# Reading an Antibody Interface with Ribonuclease VapC

Our target is the bacterial ribonuclease VapC: MMVHLDTSVLVDALTGARRSFPPLERAVSRGHVIAISALALYEWVRGPRTPEEREDQEALLPSGEARGFGPAEAVRAADLYRALKRARGRDMDIAIAACALEHGARLWTLNPDDFQDIPGLRLYGDELKG

Our starting antibody Fv, numbered sequentially along its heavy (H:) and light (L:) chains, is: VH: QVQLVQSGAEVKKPGSSVKVSCKASGYDSVIYIISWVRQAPGQGLEWIGGITVYYGRTNYNAKFQGRVTITVDKSTTTAYMELSSLRSEDTAVYFCARSELGFRNRAFDVWGQGTTVTVSS VL: DIQMTQSPSSLSASVGDRVTITCKASQSINNHLAWYQQKPGKAPKFLIYAASSLDSGVPDRFSGSGSGTDFTLTISSLQPEDFATYFCQQSSLKSSTFGQGTKLEIK

Predicted complex (target, then binder):
Amino acid sequence: MMVHLDTSVLVDALTGARRSFPPLERAVSRGHVIAISALALYEWVRGPRTPEEREDQEALLPSGEARGFGPAEAVRAADLYRALKRARGRDMDIAIAACALEHGARLWTLNPDDFQDIPGLRLYGDELKG
Amino acid sequence: QVQLVQSGAEVKKPGSSVKVSCKASGYDSVIYIISWVRQAPGQGLEWIGGITVYYGRTNYNAKFQGRVTITVDKSTTTAYMELSSLRSEDTAVYFCARSELGFRNRAFDVWGQGTTVTVSS
Amino acid sequence: DIQMTQSPSSLSASVGDRVTITCKASQSINNHLAWYQQKPGKAPKFLIYAASSLDSGVPDRFSGSGSGTDFTLTISSLQPEDFATYFCQQSSLKSSTFGQGTKLEIK
Repeated sequence: MMVHLDTSVLVDALTGARRSFPPLERAVSRGHVIAISALALYEWVRGPRTPEEREDQEALLPSGEARGFGPAEAVRAADLYRALKRARGRDMDIAIAACALEHGARLWTLNPDDFQDIPGLRLYGDELKG
Repeated sequence: QVQLVQSGAEVKKPGSSVKVSCKASGYDSVIYIISWVRQAPGQGLEWIGGITVYYGRTNYNAKFQGRVTITVDKSTTTAYMELSSLRSEDTAVYFCARSELGFRNRAFDVWGQGTTVTVSS
Repeated sequence: DIQMTQSPSSLSASVGDRVTITCKASQSINNHLAWYQQKPGKAPKFLIYAASSLDSGVPDRFSGSGSGTDFTLTISSLQPEDFATYFCQQSSLKSSTFGQGTKLEIK
């Protein structure tokens, strides 16, 4: 299946203790296709990344393969914003969710509470629960 | 233990091609890089290029651009390096080496045993 | 491309000696430098990554230092098994460059 990583997973996989890297390897080994949106890429790059961390990200999730945020994603993000009871201050998360929805992807995040109320969005990891 | 096992020695004529294999065993990750390095007799190490196994993305030393093709077969965990239009100066030992993404600054932490390629006129 | 220059090209030393091998990069590579040992007829053996971090099983007499453009491999007390050729390496995803090597010979 297609899985979009949000920035929290990308940072946790490729920086510091790299706690999310082994689960990421397992997902790829099981045949899942991992991707990031251009929005997650923007958040990754604007942060404090070393050249090595950028190279690891390019090897794993090339910038040229990031999923774009175009008119279809914009319309869906606007529809989500209007449908949510609490949308204020969540513009980036809503846009990332819209990108995942437009690509038929599940979203992988370390912050599932931030996305639980988004209609139609499926989070990655539900299939790993015993 | 992770091991890289290369194909056997080759004797080739000028103008021909050689294809060297490098089989990985003892590791089930698909997130690594296989690189190729050669060493002519009495000389240092020369990087030829590498391939990211997950995406199959290649990078080549400009010196070899146009003559080298690096591929990977994920089902057999085998990487290949093909060098065409061989010349006598291509006589060397050819090594494959592995880098892990996210570890050890991608140092070449596992090496194959080497494959001797002799190009004789 | 980044050029890696090692000094000296060869070195004669005795068992018990302290030796130092240097490696200079043509531009800053931060600490993205590795060291390898190679014996005749064998594949290179990985020793050090990130300029100073020893791989497991590498004897403590080996140490690396440096950052930016200037790097040093030191062997504090040579043993008979240390006579070999040593290579420094920088690598990025797009390219890799080795120093020309330093041959360490028994005096």

Nothing here is measured at the bench; every structure and every change in binding is a model's prediction.

## The heavy-chain loops

Let's begin with H:p.Gly102Tyr. This CDR-H3 glycine hydrogen-bonds through its backbone to Arg18 (numbered residues without a prefix are the target's). The mutant is one to drop: it is predicted to bind worse. The model cannot place it reliably, so we can only suspect that the ring is too bulky here.

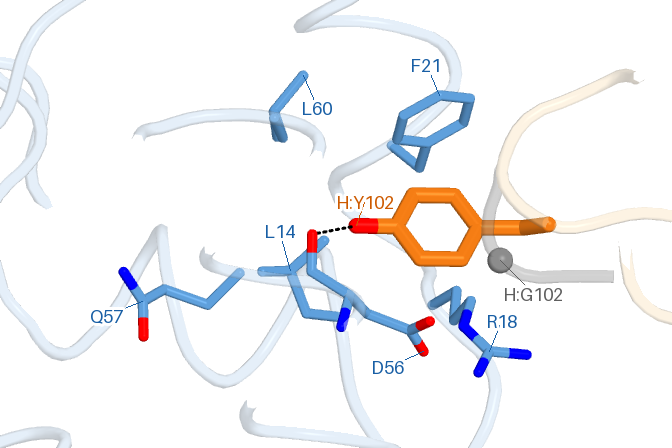
H:p.Gly102Tyr, with the old residue gray, the new one orange and target residues, including Arg18, Phe21 and Asp56, blue. Each close-up shows one of several predicted models, with close polar atoms joined by dashes; only those that persist from model to model count as bonds in the text.

Now take H:p.Arg57Asn, in CDR-H2, where the arginine rests against Pro62. Predicted binding improves, and this becomes the parent sequence, the one we build on. The asparagine makes no lasting contact, but H:Val30 now reaches Ser29 and the H:Gly102 backbone bonds to Asp56. Perhaps removing a long side chain lets the other loops settle.

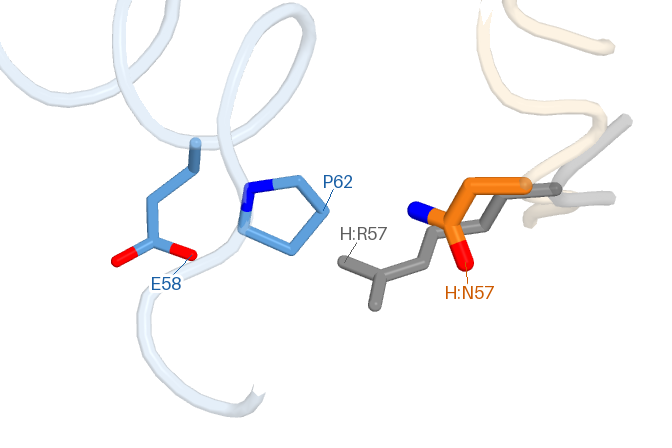
H:p.Arg57Asn beside the target's Glu58 and Pro62.

In CDR-H1, H:p.Ile31Leu changes a residue nestled among Phe21, Glu25, Val28 and Leu60. The modelled interaction is neither stronger nor weaker, so the parent sequence stays. Leucine touches the same partners, suggesting that this largely greasy patch accepts either shape.

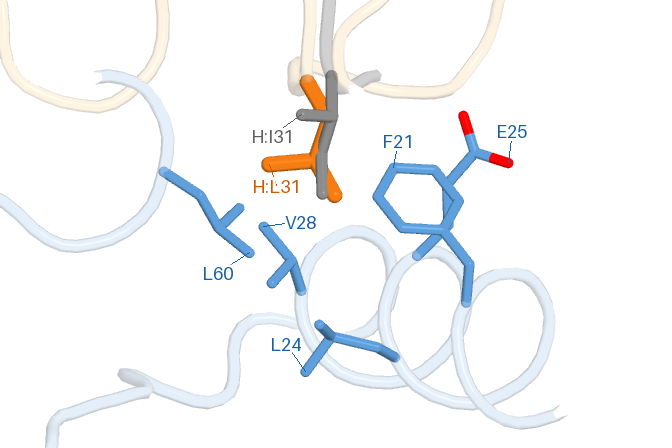
H:p.Ile31Leu among the target's Phe21, Glu25, Val28 and Leu60.

Our next mutant combines H:p.Tyr55Ala, H:p.Leu101Phe and H:p.Arg104Lys. The tyrosine touches Pro62 and hydrogen-bonds to Glu65, the leucine meets Asp56, Ala59 and Leu60, and the arginine grazes Glu52. The computed interaction keeps about the strength of the parent sequence, which we retain. Phenylalanine adds Phe21, alanine only brushes the target, lysine finds no steady partner, and H:Gly102 loses its backbone bonds. Gains and losses may cancel.

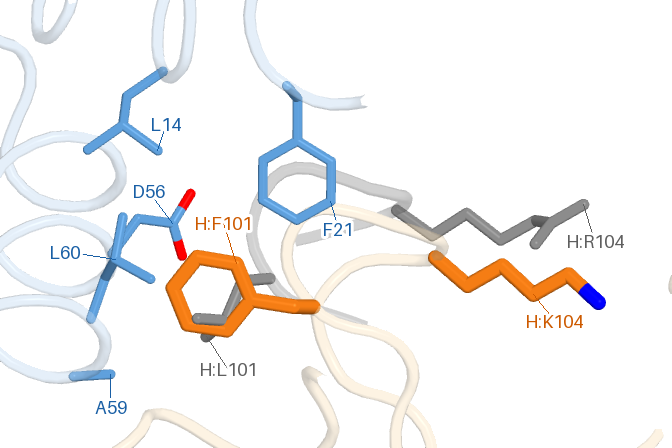
H:p.Leu101Phe and H:p.Arg104Lys with the target's Phe21, Asp56, Ala59 and Leu60.

## Around Ala59, Leu60 and Arg18

Consider H:p.Tyr54His. This CDR-H2 tyrosine lies against Val28 and Ile34, hydrogen-bonding to the Ile34 backbone. With the mutation, the modelled complex seems far more tightly bound, and we carry it forward. Histidine bonds instead to the backbone of Ala59 and Leu60 and leans on Leu60, while the backbones of H:Val30 and H:Ile31 gain bonds to Glu25. The smaller polar ring probably suits the backbone groups available at that helix's end.

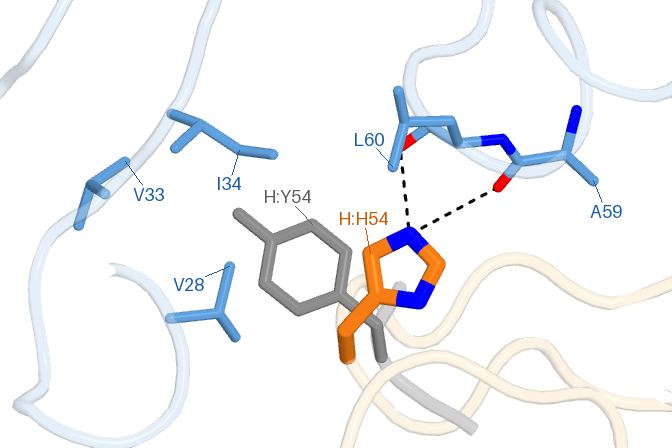
H:p.Tyr54His with the target's Val28, Ile34, Ala59 and Leu60.

H:p.Gly102Lys returns us to the glycine, whose backbone now bonds to Arg18 and Asp56. The prediction is a binder on par with the parent sequence, so we leave it aside. Lysine lies along Phe21 and forms a salt bridge with Glu25, but the glycine's bonds go, as does the bond from H:Ile31 to Glu25. It looks like an even trade.

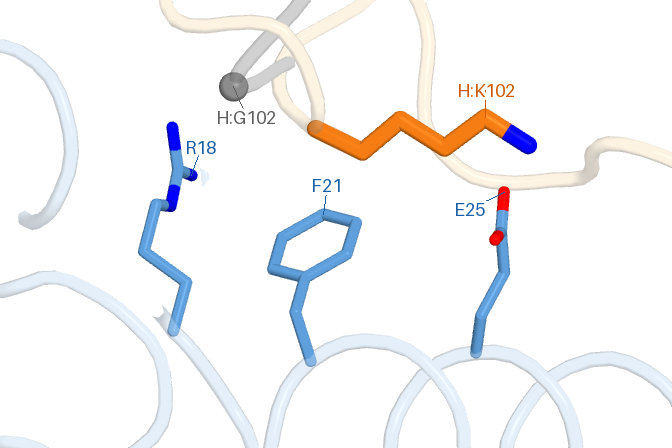
H:p.Gly102Lys near the target's Arg18, Phe21 and Glu25, with the old binder laid onto the new pose.

What about H:p.Thr52Ile, at a CDR-H2 threonine that sits against Ala59? We discard this one, as it is expected to bind far worse. Isoleucine still touches Ala59, but notice that H:His54 loses its bonds to the Ala59 and Leu60 backbone. The extra bulk plausibly pushes the histidine out of position.

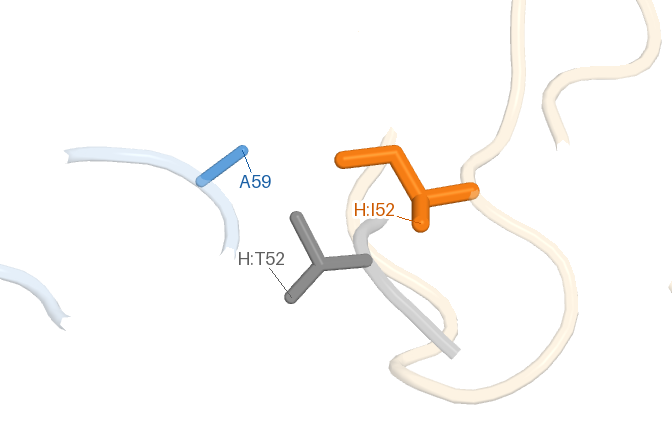
H:p.Thr52Ile beside the target's Ala59.

H:p.Thr52Lys puts a flexible, charged side chain at that same contact with Ala59. Predicted binding is severely impaired, and threonine stays. No trustworthy pose emerges, though a shortage of room would explain both this result and the isoleucine's.

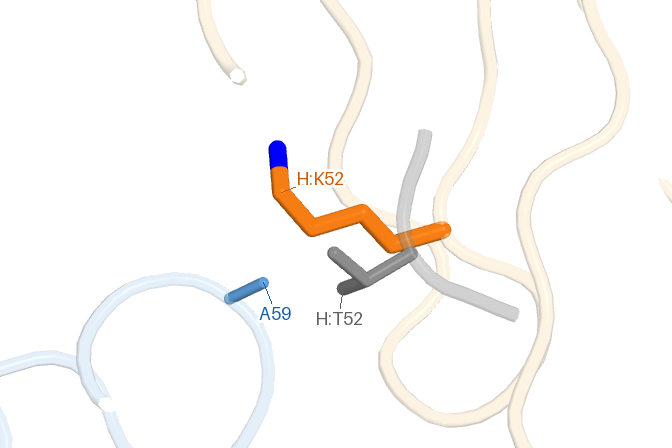
H:p.Thr52Lys with the target's Ala59.

Next come H:p.Val30Arg, H:p.His54Tyr and H:p.Asn105Phe together. The valine contacts Glu25, Val28 and Ser29, the histidine holds Ala59 and Leu60, and the asparagine touches Glu52. These mutations make the computed interaction much weaker, so we keep the parent sequence. Arginine merely skims Val28 and Ser29, tyrosine returns to Val28 and Ile34, and phenylalanine has no stable contact. Losing the histidine probably matters, given its earlier effect alone, but the others may contribute.

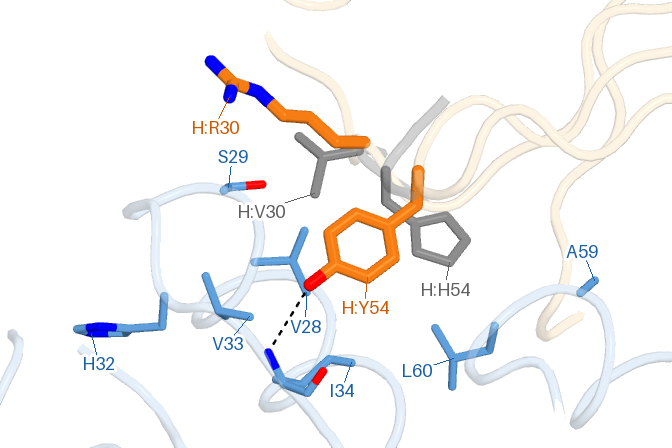
H:p.His54Tyr and H:p.Val30Arg with the target's Val28, Ser29, Ile34, Ala59 and Leu60.

With H:p.Gly102Asn, we again replace the glycine that bonds to Arg18 and Asp56. The predicted interaction roughly holds its strength, and the parent sequence stands. Asparagine preserves the backbone bond to Arg18 and rests against Arg18 and Asp56, while H:Ile31 loses some packing. Apparently a side chain can fit here without adding much.

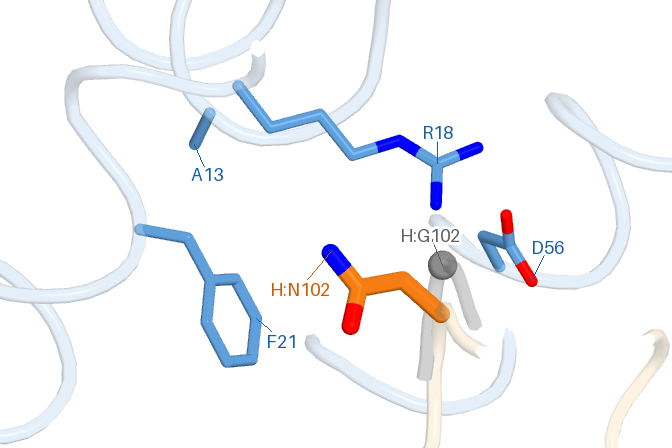
H:p.Gly102Asn among the target's Arg18, Phe21 and Asp56.

## The acidic helix and its hydrophobic neighbours

Now think about H:p.Arg106Tyr. This CDR-H3 arginine forms salt bridges with Glu52, Glu55 and Asp56. The modelled interaction gains strength, giving us a new parent sequence. Tyrosine lies against Glu55 and Ala59 and hydrogen-bonds to Asp56. Why would giving up salt bridges help? Charged groups are costly to pull out of water, so a ring offering both packing and a hydroxyl may be the better bargain.

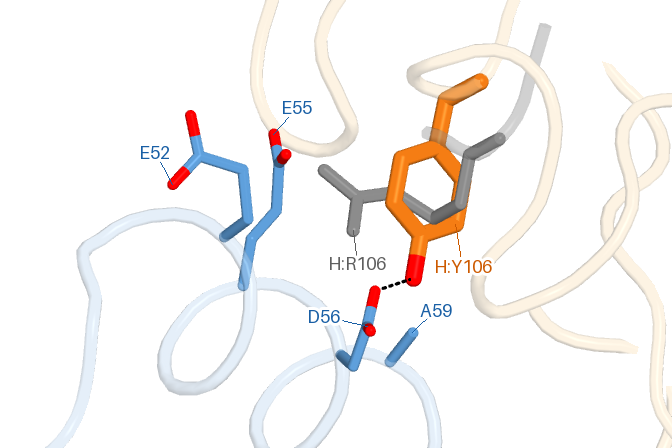
H:p.Arg106Tyr facing the target's Glu52, Glu55, Asp56 and Ala59.

The next mutant carries H:p.Ile31Leu, H:p.Tyr55Asn and H:p.Leu101Ile. Beforehand, the isoleucine touches Phe21, Glu25 and Leu60; the tyrosine, Pro62 and Glu65; and the leucine, Phe21, Asp56, Ala59 and Leu60. The predicted complex seems more tightly bound, and we adopt all three. H:Leu31 adds Val28, as does H:His54, while H:Asn55 only grazes the target and H:Ile101 keeps just Ala59. These contacts don't readily explain the gain, and we can't credit any single mutation.

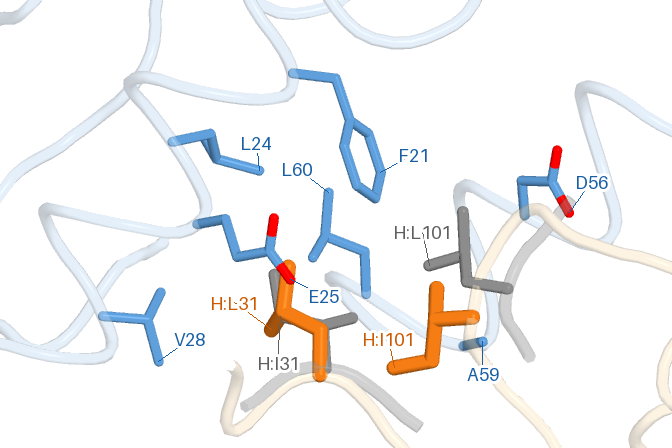
H:p.Leu101Ile and H:p.Ile31Leu with the target's Phe21, Glu25, Val28, Ala59 and Leu60.

Let's take H:p.Gly102Pro, H:p.Tyr106Leu and L:p.Asn30Asp. The glycine bonds to Arg18, the tyrosine engages Glu55, Asp56 and Ala59, and the CDR-L1 asparagine scarcely reaches Glu52. The model expects a poorer binder than the parent sequence, so none is kept. Proline retains the Arg18 bond and adds packing, but H:Phe103 leaves Phe21, leucine holds only Glu55, and aspartate brushes Pro51. Losing the tyrosine's hydrogen bond may be part of the cost.

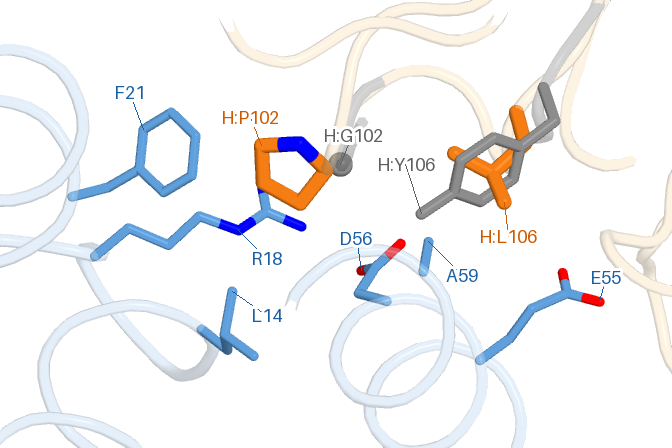
H:p.Gly102Pro and H:p.Tyr106Leu with the target's Arg18, Phe21, Glu55 and Asp56.

Another mutant joins H:p.Leu31Gly, H:p.Ile101Tyr and L:p.His32Lys. The leucine covers Phe21, Glu25, Val28 and Leu60, the isoleucine meets Ala59, and the histidine hydrogen-bonds to Glu52. We drop it, since it is predicted to bind far worse. There is no dependable pose to inspect. Stripping away the leucine's hydrophobic contact is one possible cause, but we can't separate the three.

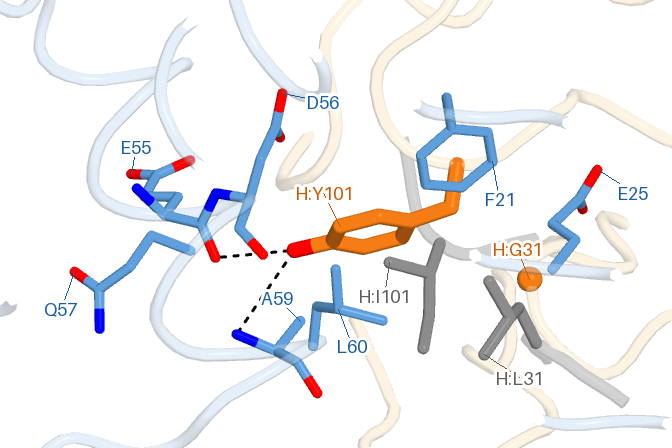
H:p.Ile101Tyr and H:p.Leu31Gly with the target's Phe21, Glu25, Ala59 and Leu60.

Now consider H:p.Thr52Val, H:p.Asn57Met and L:p.Leu93Tyr. In this parent sequence, the threonine just grazes Ala59, the asparagine touches Pro62, and the CDR-L3 leucine lies over Glu55, Glu58 and Ala59. Computed binding is essentially unchanged, and we adopt none of them. Each replacement keeps its predecessor's contacts. Valine is close to threonine in size, which may be why it is tolerated.

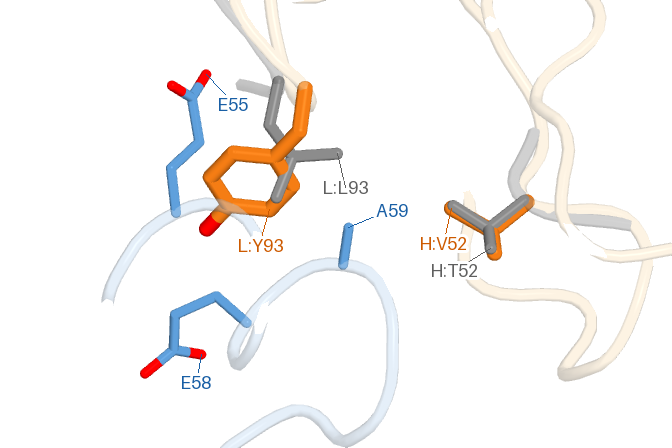
L:p.Leu93Tyr and H:p.Thr52Val with the target's Glu55, Glu58 and Ala59.

## The whole interface

Our best design, predicted to bind far better than the start, carries H:p.Ile31Leu, H:p.Tyr54His, H:p.Tyr55Asn, H:p.Arg57Asn, H:p.Leu101Ile and H:p.Arg106Tyr.

Here is its sequence: VH: QVQLVQSGAEVKKPGSSVKVSCKASGYDSVLYIISWVRQAPGQGLEWIGGITVHNGNTNYNAKFQGRVTITVDKSTTTAYMELSSLRSEDTAVYFCARSEIGFRNYAFDVWGQGTTVTVSS VL: DIQMTQSPSSLSASVGDRVTITCKASQSINNHLAWYQQKPGKAPKFLIYAASSLDSGVPDRFSGSGSGTDFTLTISSLQPEDFATYFCQQSSLKSSTFGQGTKLEIK

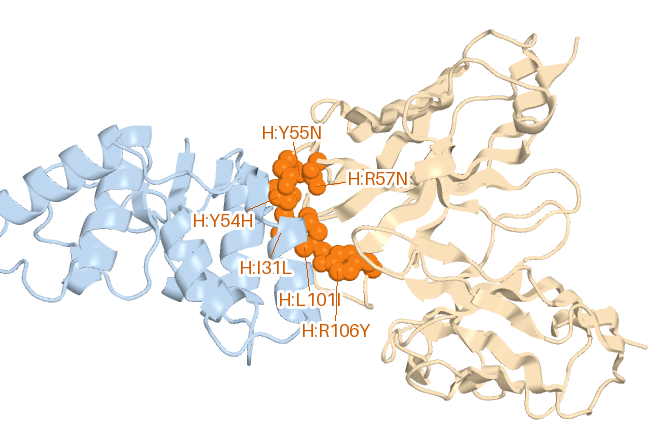
The final complex, with the target pale blue, the binder pale orange and side chains that differ from the start as orange spheres.

So what does VapC want from a binder? The predictions favor histidine at H:54, bonding to the target's backbone at Leu60, and tyrosine at H:106, lying on the acidic helix and bonding to Asp56. They favor leucine or isoleucine at H:31, covering Phe21, Val28 and Leu60, and asparagine over arginine at H:57. Around these, the H:Gly102 backbone holds Arg18, H:Phe103 meets Phe21, and L:His32 and L:Leu93 line the acidic helix.

The predictions argue against side chains larger than threonine or valine at H:52, and against tyrosine at H:54 or H:102. And although this surface is acidic, they give us no reason to chase salt bridges: close fit and well-placed hydrogen bonds appear to count for more.